Shaping a minibinder for an SRPBCC family protein

The surface we are looking at belongs to an SRPBCC family protein. Our binder, a helical design of 87 residues, covers one face of a target helix rich in small and aliphatic side chains, along with neighboring strands and loops that mix hydrophobic groups with arginines. All structures here are modeled, so every effect on binding is a prediction rather than a measurement.

The target sequence is: MGIMTNWPVAELNSVQRLRALAAGVSGAIVLERVVDAGVDDVWAILADFEHGFTMVQPDMRSVEIEARDGDSVTLVARSHYGMRARLRGIARPGYCWLQSRFLVIAMAAAPEPGGGTRVALTGGVRVPGRAAIVPVGVRRELRVSLDRLEGLLGT

The starting binder is: DKKILKKIINQLAKVLEAIKELNPDPFIGVKDTFISYLKLQYAKTEEPTEEQKKTIKVAKKLMKKFKKMSDEEISKYVEEKYKELNQ

This is the structural model for those sequences.
Amino acid sequence: MGIMTNWPVAELNSVQRLRALAAGVSGAIVLERVVDAGVDDVWAILADFEHGFTMVQPDMRSVEIEARDGDSVTLVARSHYGMRARLRGIARPGYCWLQSRFLVIAMAAAPEPGGGTRVALTGGVRVPGRAAIVPVGVRRELRVSLDRLEGLLGT
Amino acid sequence: DKKILKKIINQLAKVLEAIKELNPDPFIGVKDTFISYLKLQYAKTEEPTEEQKKTIKVAKKLMKKFKKMSDEEISKYVEEKYKELNQ
């Protein structure tokens, strides 16, 4: 039985929630892949912001957790090119949405009905004054992230 | 059906709160998010029960309505309907 009444999370899984919110971001691309690992193993990598998450993202030298209060998180990410971004957002089991003025990084994981875990990623660079992600290799970067995630799971 | 509408409006109000929580600027569009949510939640059932058929009909009617409205009009509509249906 057990249908939860605590909405908004109760009726969509994390991947579906990411799809819905990303649809409201002009220009956003969501890339999905079913990986051969349990959702807890997948999320342990993705939610490990200072290590696993950093290893998955194509252009991150380091990530520091600046603040965490319940589901709310603030991270400071540094690129290999010396750029720094303060990312704020929500991190819950199987779901994370982070943004700054210029960046969106969001990810979700949910069990796939036929087996494995469906992982969904979206992200990109946002131009000030436009409510849209600029498609500067975003799909390729998301593909690299998924490849890295699978590599870490395969070890 | 007011019971079905109440359920859907309560869900949309929670989605609206989630958008506002994430958006210090107008970053996430309410209209496209709501339409995507309604499609994901209600549109894919192969053998719907009679209650599910009614819910799908109400959801489709709302999607048609929202397509003709701005983000601000949709937000106001959902907030006002939420207050009305939860008195």

The binder's first helix sets I19, E21 and L22 against the target. A loop contributes F27, I28 and G29, and the second helix adds T33, Y37 and L40. Each candidate carries substitutions in the binder and is compared with the parent, the best design so far.

We begin with E21L/F27T/T33I, which underperforms heavily in silico. It cannot be placed reliably, so we reason from the parent. There, E21 forms a salt bridge with target R92, F27 rests against target V25, V104 and R126, and T33 lies on target A20 and L21. Losing the charge, losing the ring or crowding the target helix could each contribute.

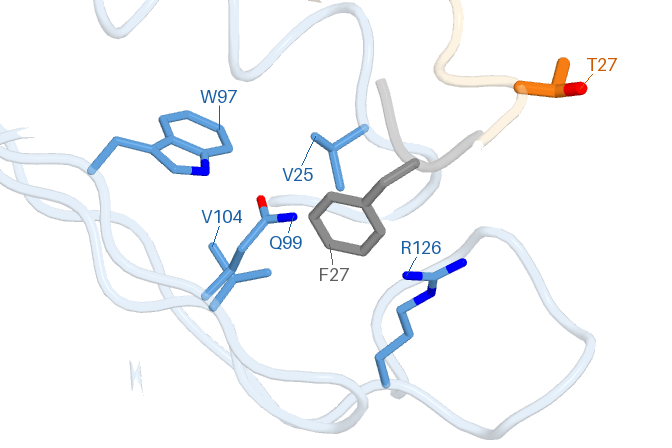
F27T is laid onto the parent's pose near target V25, V104 and R126, with the old side chain gray, the new one orange and target residues blue. Dashes in these pictures mark polar contacts in a single prediction; the text counts only contacts that most of the models share.

K7R/E21S/D32M comes out behind in the prediction. The new arginine in the first helix reaches target V9, while position 32 only grazes target A23 and G24, as before. Serine at 21 gives up the salt bridge to target R92 and most of the contact with I90, which seems the likeliest cost.

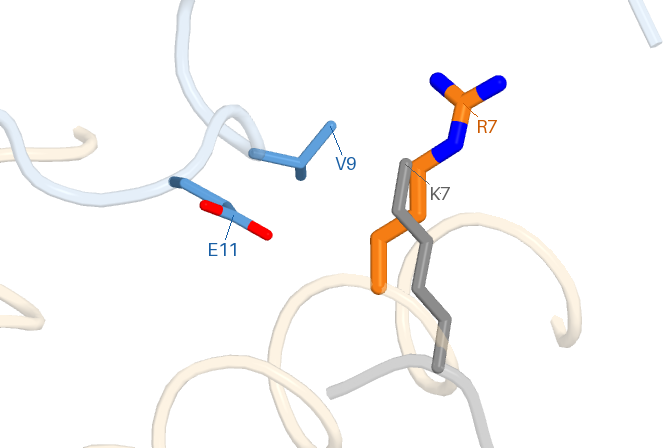
K7R is shown with target V9 and E11.

Q41F/K44G is computed to be strongly unfavorable, and no dependable pose emerges. Neither Q41 in the second helix nor K44 in the following loop holds a steady target contact in the parent, so the contacts do not explain this result.

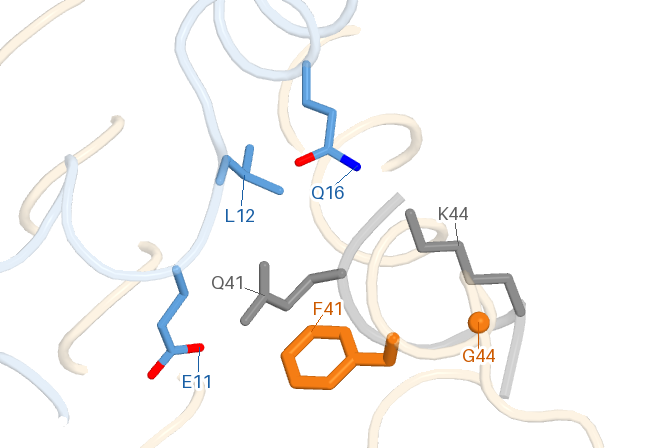
Q41F/K44G is laid onto the parent's pose beside target E11, L12 and Q16.

E21S/F27D/K44F is far inferior by the score, and its placement is uncertain. It removes the acidic partner of target R92 and replaces the ring beside target V25 and V104 with a carboxylate. Even with target R126 nearby, a charge probably suits those valines poorly.

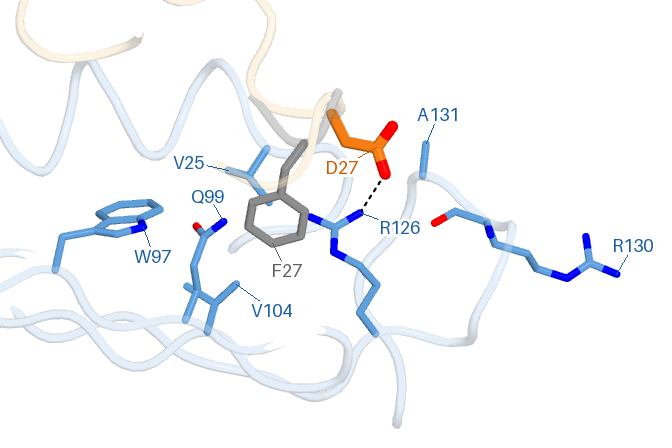
F27D is shown among target V25, W97, V104 and R126.

With T33Q/S36F, the prediction is strongly deleterious, again without a reliable pose. In the parent, T33 meets target A20 and L21, and S36 skims target R19, A20 and A23. Small residues let helices approach closely, so the larger pair may simply not fit.

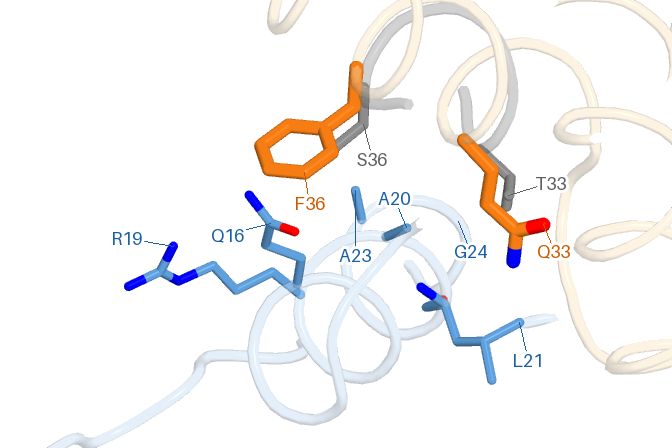
T33Q/S36F is shown with target R19, A20, L21 and A23.

I28S/Y37L falls far behind in the prediction and yields no trustworthy complex. The parent's I28 sits against target G24 and W97, and Y37 against target L12. Serine offers little to cover a tryptophan, which makes it a plausible cause, although the two substitutions are not separated.

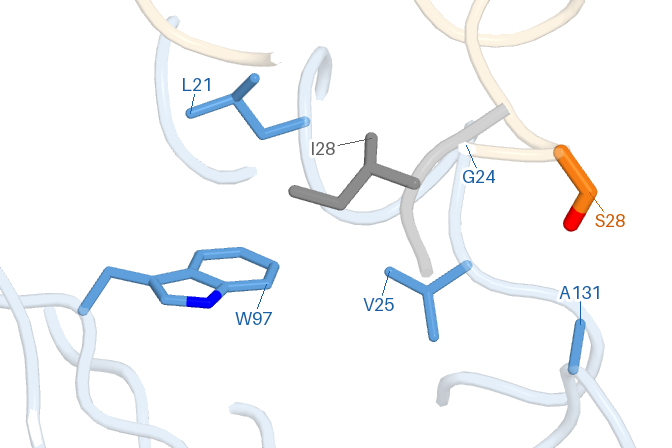
I28S is laid onto the parent's pose near target L21, G24 and W97.

A18Y/Y37T outperforms the parent in silico. In the first helix, alanine hardly reaches target R17, whereas tyrosine lies against target R17 and L21 and hydrogen-bonds to E11 and R17. A ring tipped with a hydroxyl suits such a partly greasy, partly charged patch. Threonine at 37 keeps the contact with target L12, and binder L22 gains one with target I90. The tyrosine is an appealing explanation, but the credit belongs to the pair, and this candidate becomes the parent.

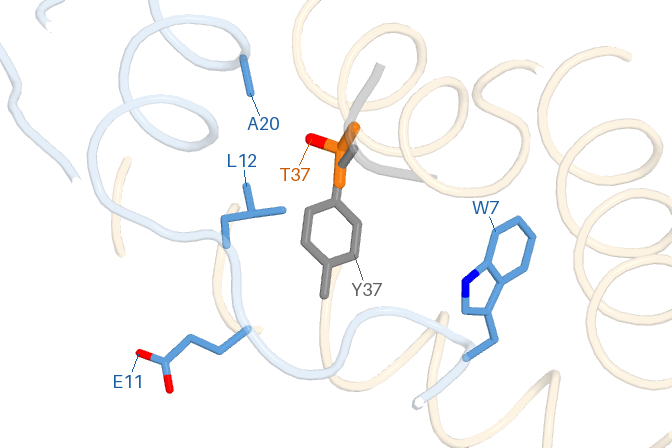
Y37T is shown with target W7, E11, L12 and A20.

K7F/I28V/Q41F is computed to be unfavorable. The phenylalanines add contacts along the target loop from W7 to A10, and valine at 28 still meets target L21, G24 and W97. However, binder L22 loses target I90 and binder T37 loses target L12. The new loop contacts apparently do not compensate.

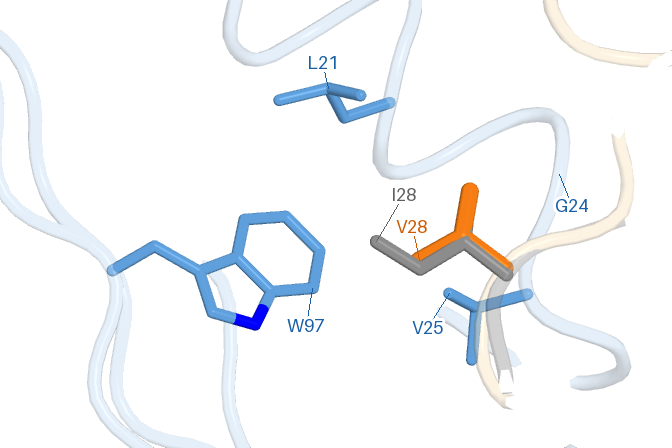
I28V is shown with target L21, G24, V25 and W97.

I4K/I8S/Y18Q underperforms by a wide margin in silico. Glutamine at 18 gives up the tyrosine's interactions with target E11, R17 and L21 and meets target W7 instead. The binder shifts, and its D25 gains a salt bridge to target R126. This fits an important role for Y18, though replacing two isoleucines that make no steady target contact might also disturb the binder's own fold.

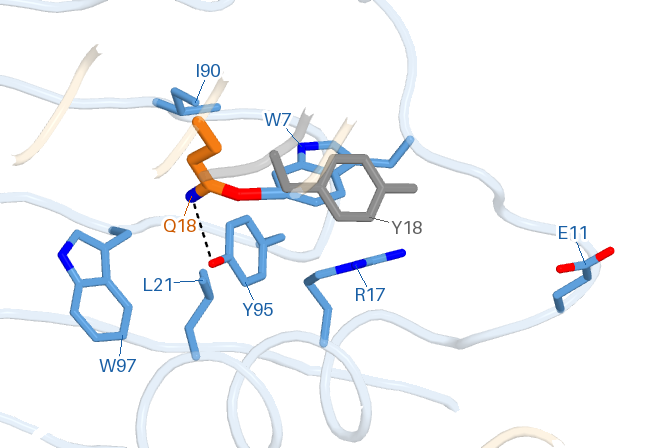
Y18Q is shown with target W7, E11, R17 and L21.

K14Q/A43M/T55V is inferior by the score. Glutamine at 14 hydrogen-bonds to the backbone of target A10, methionine stays off the interface, and valine in the third helix adds target W7 to an existing contact with P8. Binder D25 and Y42 gain contacts too. But T33 loses the parent's hydrogen bonds to the backbone of target A20 and G24, and L40 leaves target Q16, suggesting that the fit along the target helix matters more.

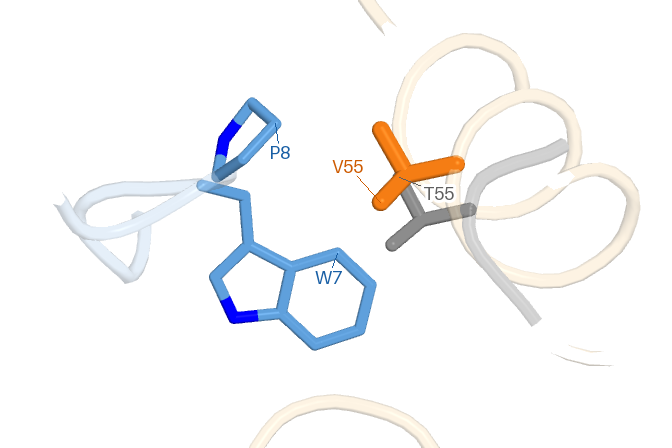
T55V is shown beside target W7 and P8.

I19F/F27Q is predicted to be strongly deleterious. Phenylalanine at 19 makes fuller contact with target L21, and binder Q11 picks up target V9 and A10. Yet glutamine at 27 only brushes target V25, Q99, V104 and R126, where the ring nestles in the parent, and binder L22 loses target I90. A flexible polar chain seems a poor stand-in for that broad aromatic face.

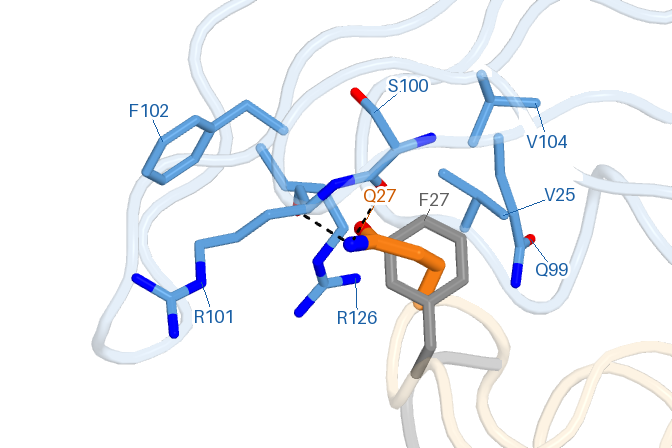
F27Q is shown among target V25, Q99, V104 and R126.

For K7S/I56Y, the computed effect is unfavorable. Position 7 trades a faint contact with target W7 for one with P8. The new tyrosine in the third helix reaches target W7, and binder Y42 gains target P8. These contacts offer no clear reason for the decline.

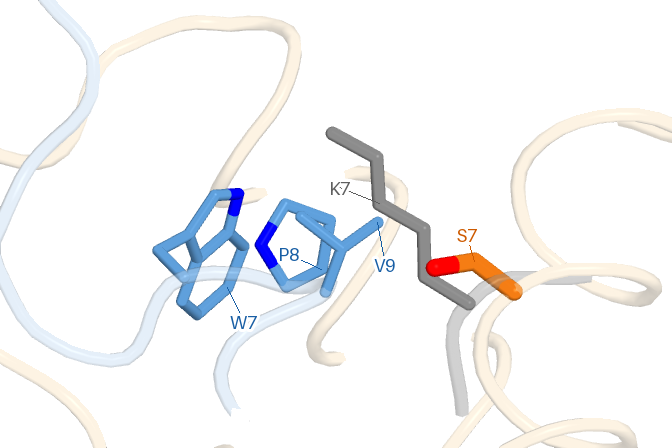
K7S is shown with target W7, P8 and V9.

E21Q/L22R/I56K comes out far behind in the prediction. Glutamine at 21 loses target I90 and R92, arginine at 22 keeps target W97 but loses I90, and position 56 makes no steady contact. The pose shifts, parting binder F27 from target Q99 and T33 from target A20. Removing an acid and adding a base near target R92 may be electrostatically costly.

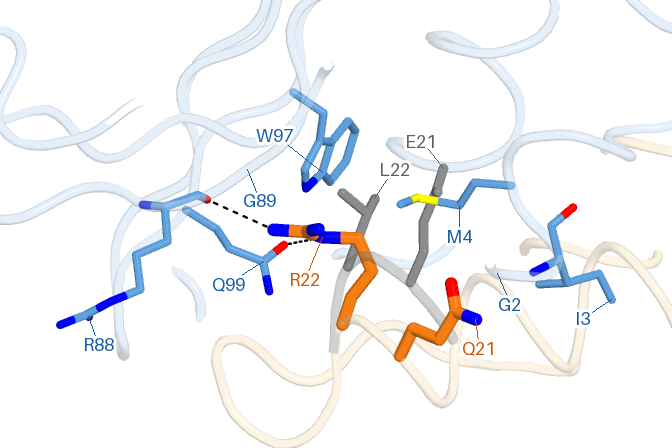
E21Q/L22R is shown with target R88, G89, W97 and Q99.

K7L/L22V/L40I is predicted to be beneficial. Leucine at 7 only grazes target P8. Valine at 22 keeps target I90 and W97, although a backbone hydrogen bond to target Q99 disappears. Isoleucine at 40 keeps target Q16 and exchanges L12 for R19 and A20, perhaps seating the second helix better on the target helix. No substitution is isolated here, and all three pass into the new parent.

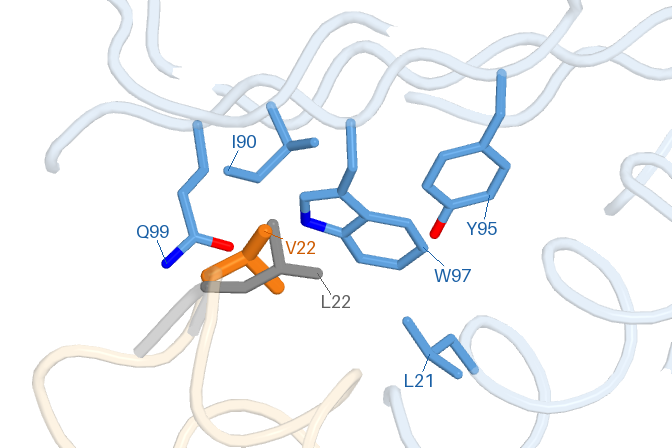
L22V is shown with target L21, I90, W97 and Q99.

L7F/E21H/I28Q underperforms sharply in silico. Histidine at 21 still touches target I90 but lacks the salt bridge to R92. Glutamine at 28 loses target L21 and W97, and binder F27 slips off target V25. New contacts from binder F7, K14 and Y18 to target A10, E11 and Y95, respectively, seem unable to offset the lost charge pair and hydrophobic cover.

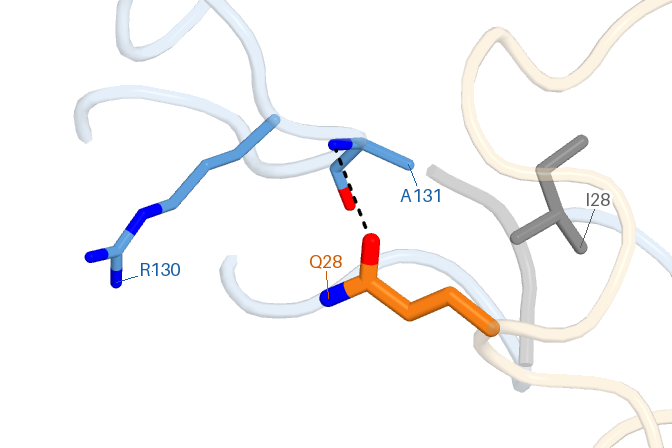
I28Q is shown near target R130 and A131, with the parent laid onto the candidate's pose.

The best design overall therefore carries K7L/A18Y/L22V/Y37T/L40I. It is far superior to the start by the score, and its interface is predicted with confidence.

Its sequence is: DKKILKLIINQLAKVLEYIKEVNPDPFIGVKDTFISTLKIQYAKTEEPTEEQKKTIKVAKKLMKKFKKMSDEEISKYVEEKYKELNQ

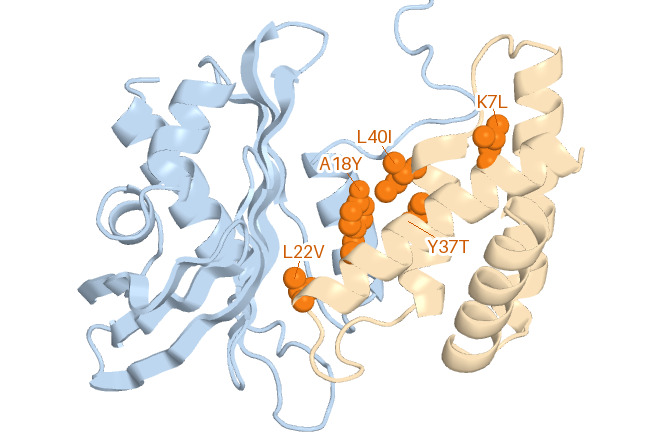
The final complex is shown with the target pale blue, the binder pale orange and side chains that differ from the start as orange spheres.

So what does this target want? Since substitutions always come in groups, the lessons for single positions are inferences. In the binder's loop, the predictions favor an aromatic ring at 27 against target V25, V104 and R126, a branched hydrophobe at 28 over target L21 and W97, and G29's backbone hydrogen bond to target G24. In the first helix, they favor tyrosine at 18 against target R17 and L21, although its hydrogen bonds are absent from the final model, an acid at 21 for target R92, and a compact hydrophobe at 22 for target I90 and W97.

In the second helix, they favor threonine at 33, bonding to the target backbone, a small neighbor at 36, threonine at 37 and a branched aliphatic residue at 40. They argue against polar replacements at 27 or 28, losing the charge at 21, adding bulk at 33 and 36, and gaining contacts around target W7 and P8 at the expense of the central interface.